# Substitutions in a nanobody against a DJ-1/PfpI protein

The nanobody covers a patch where a helix lies beside a strand and its adjoining loops. The target is a DJ-1/PfpI domain-containing protein from Candidatus Solincola, possibly just one domain of it.

Target: MDLSGKRIATLLGEGFQDQEALEPIGFFKSHGAEVTIVGEEKGAVHGLHGAILEAERTFNEANISEFDAIFIPGGRSPAYLRKFPDAVGFVRSFAETDKLIATICHAGQLLAAADLVKDLTLTGYPGIKEEMEQAGANFVDQPVVADRNVVSSRLPEDIPVFNEKVKELLSGKAKSSAA

Starting nanobody: QVQLVESGGGLVQAGGSLRLSCAVSGRTDSIKWTGWFRQAPGKEREFVAGISSDGSFRYVADSAKGRFTISRDNAKNSVYLQMDSLKPEDTALYYCAAQPLDFNWELQKESLYAYWGQGTQVTVSS

A model of the two together, with the target as the first chain:
């Protein structure tokens, strides 16, 4: 499986967008990845629409060296998480490894809180455009954007192309459409 | 083959509680997700709640949120639906159903479920 042996931390807080968490997690697991839910506290984390995922690690317990990538779904979860220094610090420290950071929807809000978006080209939920630009980002409206170690997408409709891009970058089987 | 047997239905007054059980037997290693559906008289069958085989992911429909809790006991190969604060609108035939895929989008679509139980009746009186 293309992601066999890969370890992905999903960073999750209250109010996560159900589809944006569930579909990528399912895709990563079906391709052999090990997915760990990391939250502010251990236990149940509630999505906007009825999903409940169990956080098995806190940001203080999770060691960034255990993971090959982090994944940040959207909804209200990024704005929730950015209020916690441990969550922001985890993201900032992980970024120093140059390993993959995968984001969708509102997740750029957490990256901005970690001071990771200046001069970065990214996409996201259209409503965060001004916030990202004020933080120094080059915000674009595209289904998937990859810049440096950050991959970003906008909305649940972008999940299929998001999933394929993450798989390509993690497995090292990136495909180029340009000569 | 996989067999699903529901139990725990019955008559209860509004505000009361019931616990439904789904015993899963047969080739259970192929089952990654077990869900509960219900069908009220004159209505289409609808998703209520589901749980992954490792228990790490649960999904609860909006109509049941805050009132129903899904859980499992892997030693008994059983899935439970704890129903609290029951309302007359919860009156329905409740079905256990299972599928081989977890974390799949559209877990609420009954067409994705390969195995179904016979159902257990829940009646909530006003």
């Amino acid at each position: 499986m293309d992601l066999s042996g890969k370890r992905i931390a999903t960073l999750l807080g209250e109010g996560f967008q159900d589809q944006e968490a569930l579909e990528p997690i399912g895709f990563f697991k079906s391709h052999g990845a090990e997915v760990t839910i990391v939250g502010e506290e251990k236990g149940a984390v509630h999505g906007l629409h009825g999903a409940i995922l169990e956080a098995e690690r806190t940001f203080n317990e999770a060691n960034i060296s255990e993971f090959d990538a982090i994944f940040i779904p959207g909804g209200r979860s990024p704005a929730y998480l950015r209020k916690f220094p441990d969550a922001v610090g985890f993201v900032r420290s992980f970024a120093e490894t140059d390993k993959l950071i995968a984001t969708i929807c509102h997740a750029g809000q957490l990256l901005a809180a970690a001071d990771l978006v200046k001069d970065l080209t990214l996409t996201g939920y259209p409503g965060i455009k001004e916030e990202m630009e004020q933080a120094g980002a080059n915000f674009v409206d595209q289904p998937v954007v990859a810049d440096r170690n950050v991959v970003s997408s906008r909305l649940p409709e972008d999940i299929p192309v998001f999933n394929e891009k993450v798989k390509e970058l993690l497995s090292g089987k990136a495909k180029s459409s340009a000569a | 083959q996989v067999q699903l047997v529901e139990s725990g239905g019955g008559l209860v007054q509004a505000g009361g509680s019931l616990r439904l059980s789904c015993a899963v037997s047969g080739r259970t290693d192929s089952i990654k997700w077990t869900g509960w559906f219900r069908q009220a008289p004159g209505k289409e069958r609808e998703f209520v709640a589901g749980i992954s085989s490792d228990g790490s992911f649960r999904y609860v429909a909006d109509s049941a949120k805050g009132r129903f809790t899904i859980s499992r006991d892997n030693a008994k190969n059983s899935v439970y639906l704890q129903m609290d604060s029951l309302k007359p609108e919860d009156t329905a035939l409740y079905y256990c159903a299972a599928q081989p895929l977890d974390f799949n989008w559209e877990l609420q679509k009954e067409s994705l479920y390969a195995y179904w139980g016979q159902g257990t009746q829940v009646t909530v009186s006003s």

Numbering is sequential along each chain, not by an antibody scheme. Every structure and effect described here is computed rather than measured.

The binder's CDR2 runs along the target strand, making backbone hydrogen bonds to Ile52 and Glu54, and its framework Val60 adds one to target Gly50. CDR3 rests on the helix, from target Gln19 to Lys29. Each mutant is built from, and compared with, the best design so far: the incumbent.

## S56H/W105D

Does S56H/W105D tend to improve or spoil binding? It is predicted to spoil it badly.

Binder Ser56 makes a backbone bond to target Glu54, and binder Trp105 lies against target Gln19 and Glu23. The mutant has no reliable pose. Aspartate gives up a broad ring and brings negative charge toward Glu23, a plausible cause, though His56 may contribute.

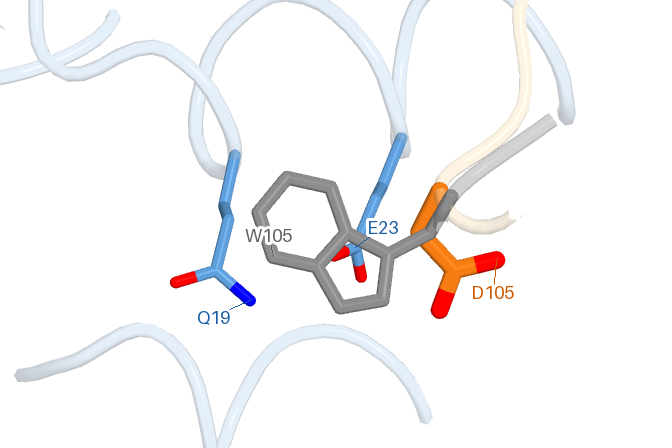
W105D beside target Gln19 and Glu23, with the old side chain gray, the new one orange and target residues blue, as in all close-ups. These views use one predicted model apiece and draw its polar contacts as dashes; the text follows the consensus of the predictions, so the two can differ.

## F57M/Y59K

Does binding get worse or better with F57M/Y59K? Much worse, the prediction says.

In CDR2, Phe57 covers target Leu22, Ala51 and Leu53, while Tyr59 touches target Gly50 and Ala51. No convincing complex emerges. Flexible methionine and charged lysine may fit this nonpolar surface poorly.

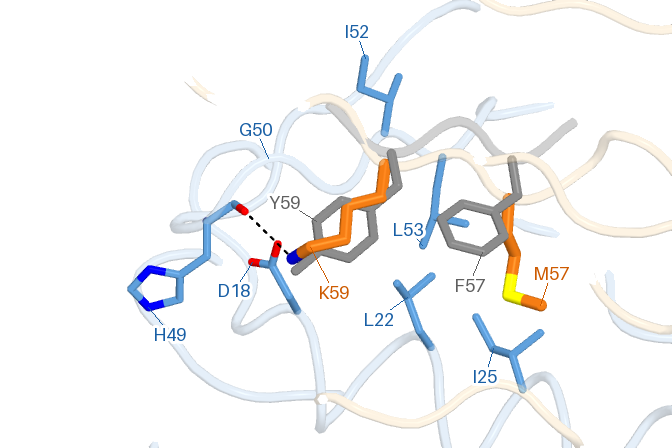
F57M/Y59K near target Leu22, His49, Gly50 and Leu53.

## S56Y/Y59I

Does S56Y/Y59I strengthen, weaken or preserve binding? It weakens it, by the computed estimate.

Binder Tyr56 loses the backbone bond to target Glu54 and reaches target Ile25, Lys29 and Leu53, the very residues that binder Phe103 now releases. Binder Ile59 shifts from target Gly50 and Ala51 to Leu22. The new ring seems to compete with CDR3 for one site.

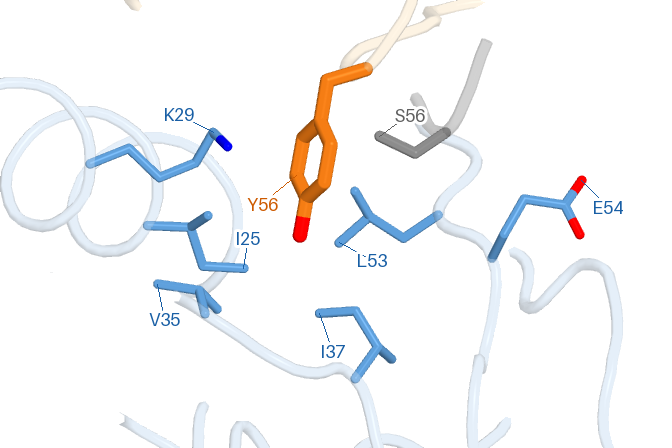
S56Y with target Ile25, Lys29, Leu53 and Glu54.

## Y59D/D102S

Suppose Y59D/D102S were introduced: what would happen? Predicted binding would fall sharply.

The mutant finds no dependable placement. Asp102, in CDR3, only grazes target Lys29, so suspicion falls more on binder position 59, where a charge replaces the ring lying against target Gly50 and Ala51.

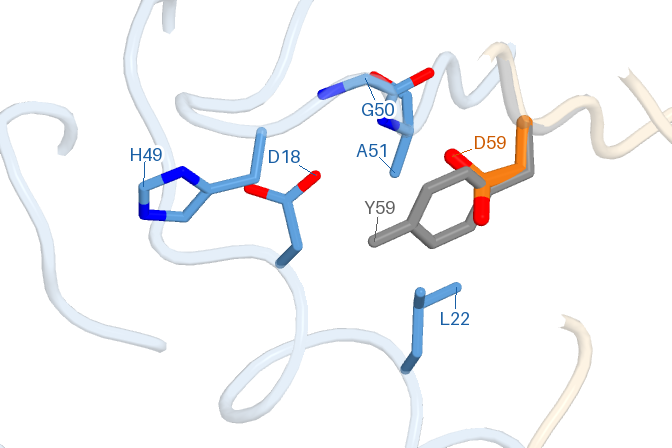
Y59D, laid onto the earlier design's pose, near target Asp18, Gly50 and Ala51.

## G55Y/W105K

Is G55Y/W105K likely to help or harm binding? It is expected to do great harm.

Binder Gly55 scarcely meets target Glu54, but tyrosine there could strain CDR2. Lysine might seem a good partner for target Glu23, yet it lacks the flat face that Trp105 lays on Gln19 and Glu23. No pose is clear enough to tell these causes apart.

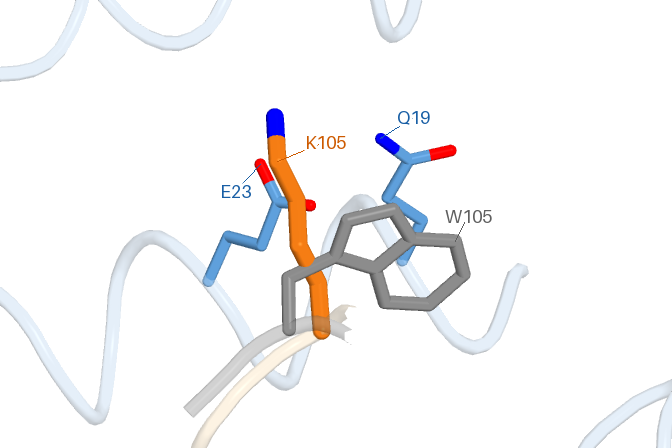
W105K, laid onto the earlier design's pose, beside target Gln19 and Glu23.

## F57M/W105K

Is binding worse or better with F57M/W105K? Far worse, as modelled.

Both substitutions recur with a new partner, and again the complex is uncertain. Removing the binder's rings from target Leu22, Ala51 and Leu53 and from Gln19 and Glu23 probably loosens both loops together.

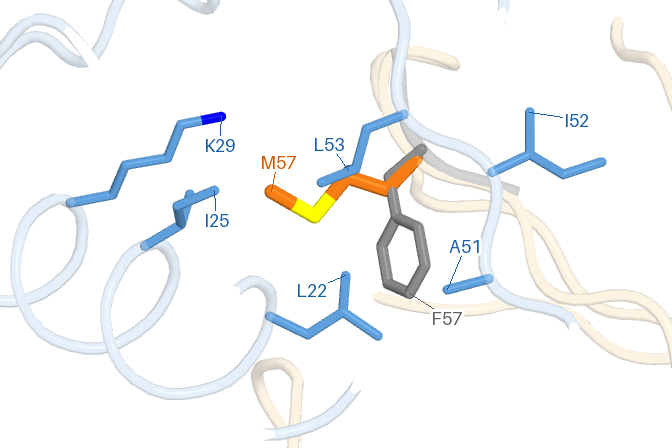
F57M among target Leu22, Ala51 and Leu53.

## R58L/F103V

What is the best estimate for R58L/F103V? A large loss of predicted binding.

Binder Arg58 lies along target Ile52 and forms a salt bridge with Glu54, which leucine cannot do. Binder Phe103 spans target Leu22, Ile25, Gly26, Lys29 and Leu53, probably too wide a reach for valine. Either loss could explain why no trustworthy pose remains.

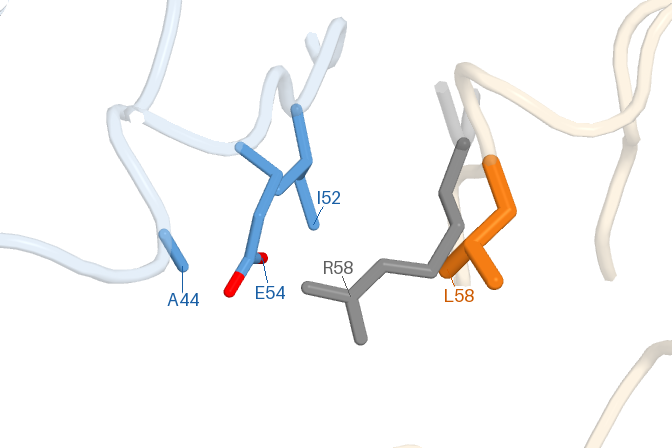
R58L beside target Ala44, Ile52 and Glu54.

## F57I/R58L

What would F57I/R58L do to binding? It would weaken it greatly, according to the prediction.

The binder again has no settled position. Its salt bridge to target Glu54 is forfeited, and isoleucine, branched close to the backbone, may fit target Leu22, Ala51 and Leu53 less well than phenylalanine does.

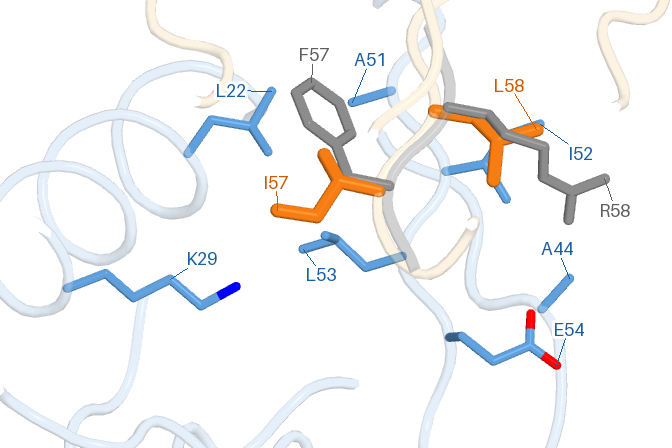
F57I/R58L with target Leu22, Ile52, Leu53 and Glu54.

## F57H/W105I

Does F57H/W105I improve or spoil binding? The calculation has it spoiling binding severely.

Histidine offers a polar ring to the nonpolar target Leu22 and Leu53, and isoleucine offers less surface than tryptophan to Gln19 and Glu23. With no credible pose, both explanations remain inferences.

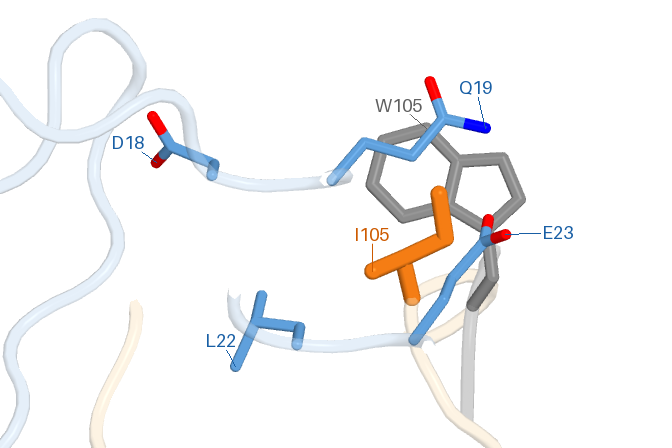
W105I, laid onto the earlier design's pose, near target Gln19, Leu22 and Glu23.

## Y59L/N104S

Does binding get worse or better with Y59L/N104S? Much better, the prediction says.

Binder Leu59 keeps tyrosine's contacts with target Gly50 and Ala51, so a ring appears unnecessary there. In CDR3, Asn104 has no steady partner, whereas Ser104 hydrogen-bonds to target Glu23. The short hydroxyl side chain seems well placed for that carboxylate, although the two effects cannot be separated. This mutant becomes the incumbent.

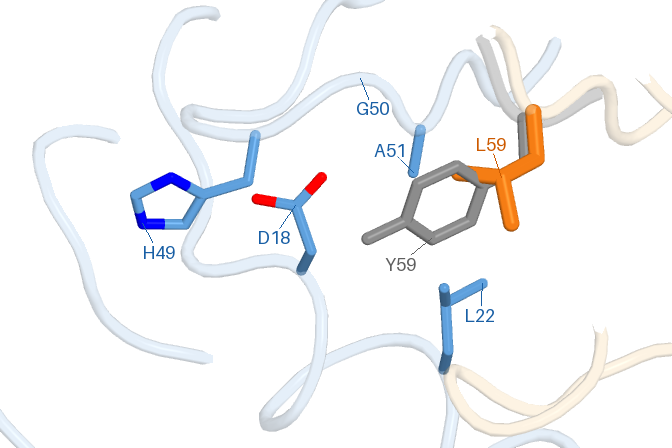
Y59L near target Leu22, His49, Gly50 and Ala51.

## S56L/F103Y

Does S56L/F103Y strengthen, weaken or preserve binding? It strengthens it, by the computed estimate.

Binder Leu56 retains the backbone bond to target Glu54 and adds side-chain packing against target Glu54 and Glu56, presumably along their carbon stems. Binder Tyr103 covers target Ile25, Lys29 and Leu53 just as the incumbent's phenylalanine does. The visible gain is at 56, but the hydroxyl may matter too. Both substitutions are kept.

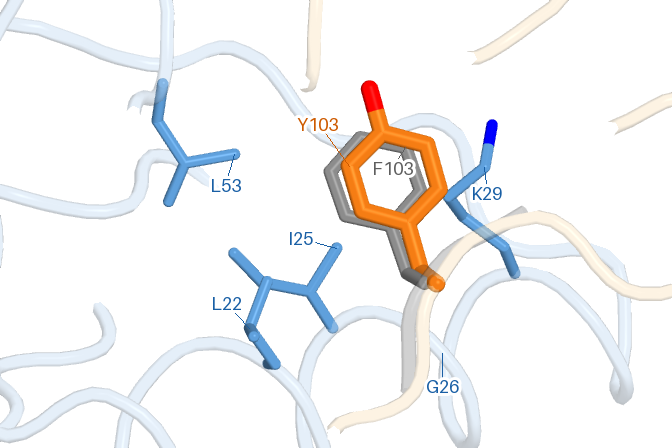
F103Y against target Ile25, Lys29 and Leu53.

## F57L/D102N

Suppose F57L/D102N were introduced: what would happen? Binding would be expected to improve.

Binder Leu57 holds target Leu22 and Leu53 but lets go of Ala51, and binder Trp105 gains contact with Leu22. Perhaps the smaller side chain lets the loops settle together. Binder Asn102 loses aspartate's faint touch on target Lys29, so the contacts do not explain any benefit there. Both substitutions join the incumbent.

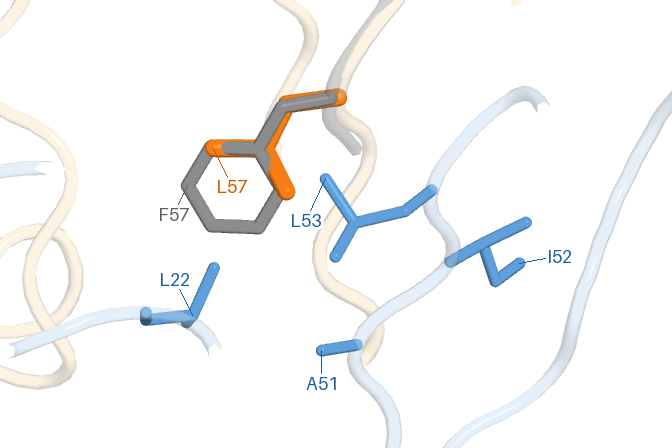
F57L beside target Leu22, Ala51 and Leu53.

## G55V/S104N

Is G55V/S104N likely to improve or spoil binding? It is predicted to spoil it considerably.

Restoring binder Asn104 removes the serine's hydrogen bond to target Glu23, leaving only glancing contact with Leu22 and Glu23. Binder Val55, like glycine, hardly reaches target Glu54. The result supports the value of Ser104, though valine could also strain CDR2.

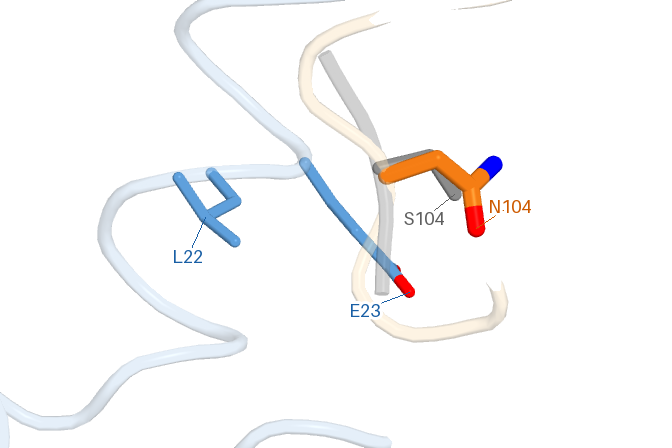
S104N beside target Leu22 and Glu23.

## L56F/Y103I

Is binding worse or better with L56F/Y103I? Far worse, as modelled.

Binder Phe56 keeps its backbone bond but trades packing on target Glu54 and Glu56 for Ile37 and Leu53. Binder Ile103 touches target Leu22 and Lys29, abandoning Ile25 and Leu53. Binder Glu106 also ends up near target Glu23. Poorer coverage of the helix and this like-charge repulsion may both be costly.

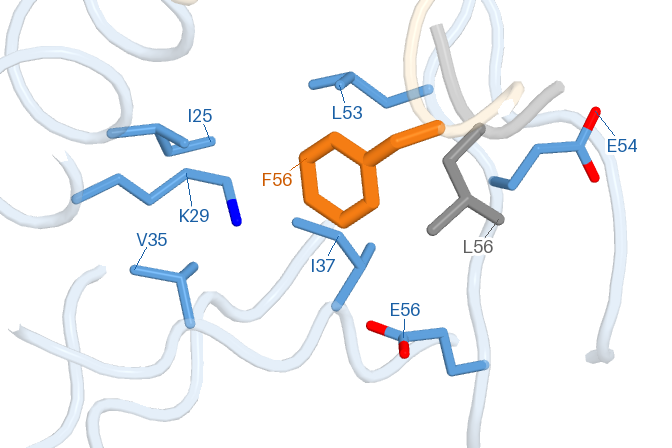
L56F with target Ile37, Leu53, Glu54 and Glu56.

## L56R/W105I

What is the best estimate for L56R/W105I? Weaker predicted binding.

Binder Arg56 keeps the backbone bond and gains a salt bridge to target Glu56. The incumbent's Trp105, however, covers target Asp18, Gln19, Leu22 and His49, with a backbone hydrogen bond to Glu23, and Ile105 retains only Gln19. An exposed salt bridge apparently cannot repay so much lost packing.

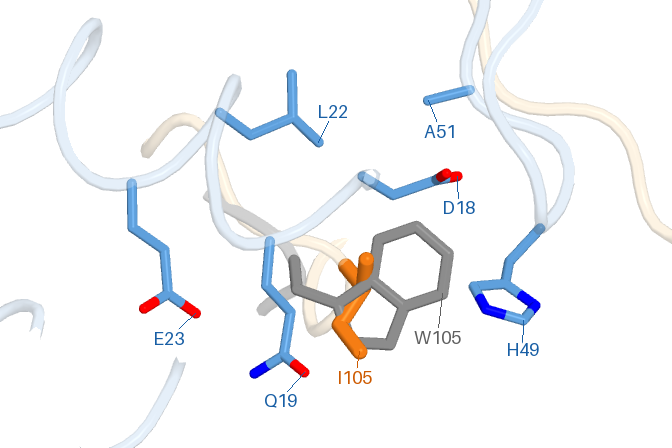
W105I near target Asp18, Gln19, Leu22, Glu23 and His49.

## L56Y/Y103H

What would L56Y/Y103H do to binding? Predicted binding would drop steeply.

Binder Tyr56 keeps its backbone bond but turns from target Glu54 and Glu56 toward Leu53. Binder His103 touches target Gly26 and Lys29, leaving Ile25 and Leu53. Binder Ser104 and Trp105 both lose their hydrogen bonds to target Glu23, though Trp105 now rests against it. The disturbance seems to spread along CDR3.

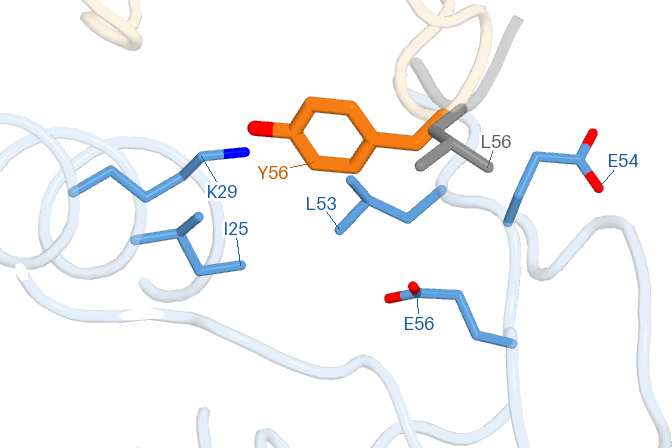
L56Y with target Leu53, Glu54 and Glu56.

## What this target wants

The best design carries S56L/F57L/Y59L/D102N/F103Y/N104S. Its modelled interface is confident, and its predicted binding is far better than the starting nanobody's.

Final nanobody: QVQLVESGGGLVQAGGSLRLSCAVSGRTDSIKWTGWFRQAPGKEREFVAGISSDGLLRLVADSAKGRFTISRDNAKNSVYLQMDSLKPEDTALYYCAAQPLNYSWELQKESLYAYWGQGTQVTVSS

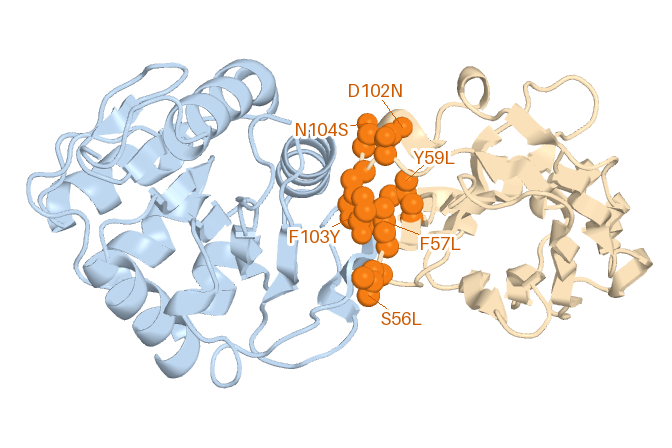
The final complex, with the target pale blue, the binder pale orange and side chains that differ from the start as orange spheres.

Along the strand, the predictions favor backbone bonds from binder positions 56, 58 and 60 to target Glu54, Ile52 and Gly50, with Arg58 also pairing with Glu54. Leucine suits binder 56 against target Glu54 and Glu56, binder 57 against Leu22 and Leu53, and binder 59 against Ala51. Not just any nonpolar residue seems to serve, since mutants with methionine or isoleucine at 57, or isoleucine at 59, all fare worse.

On the helix, they favor tyrosine or phenylalanine at binder 103 over target Ile25, Lys29 and Leu53, serine at 104 for Glu23, and tryptophan at 105 across Asp18, Gln19, Leu22 and His49.

Because the substitutions come in pairs, each individual preference is an inference. With that caution, the predictions argue against replacing binder Gly55, Arg58 or Trp105, and against rings at 56, charges at 59, or smaller side chains at 103.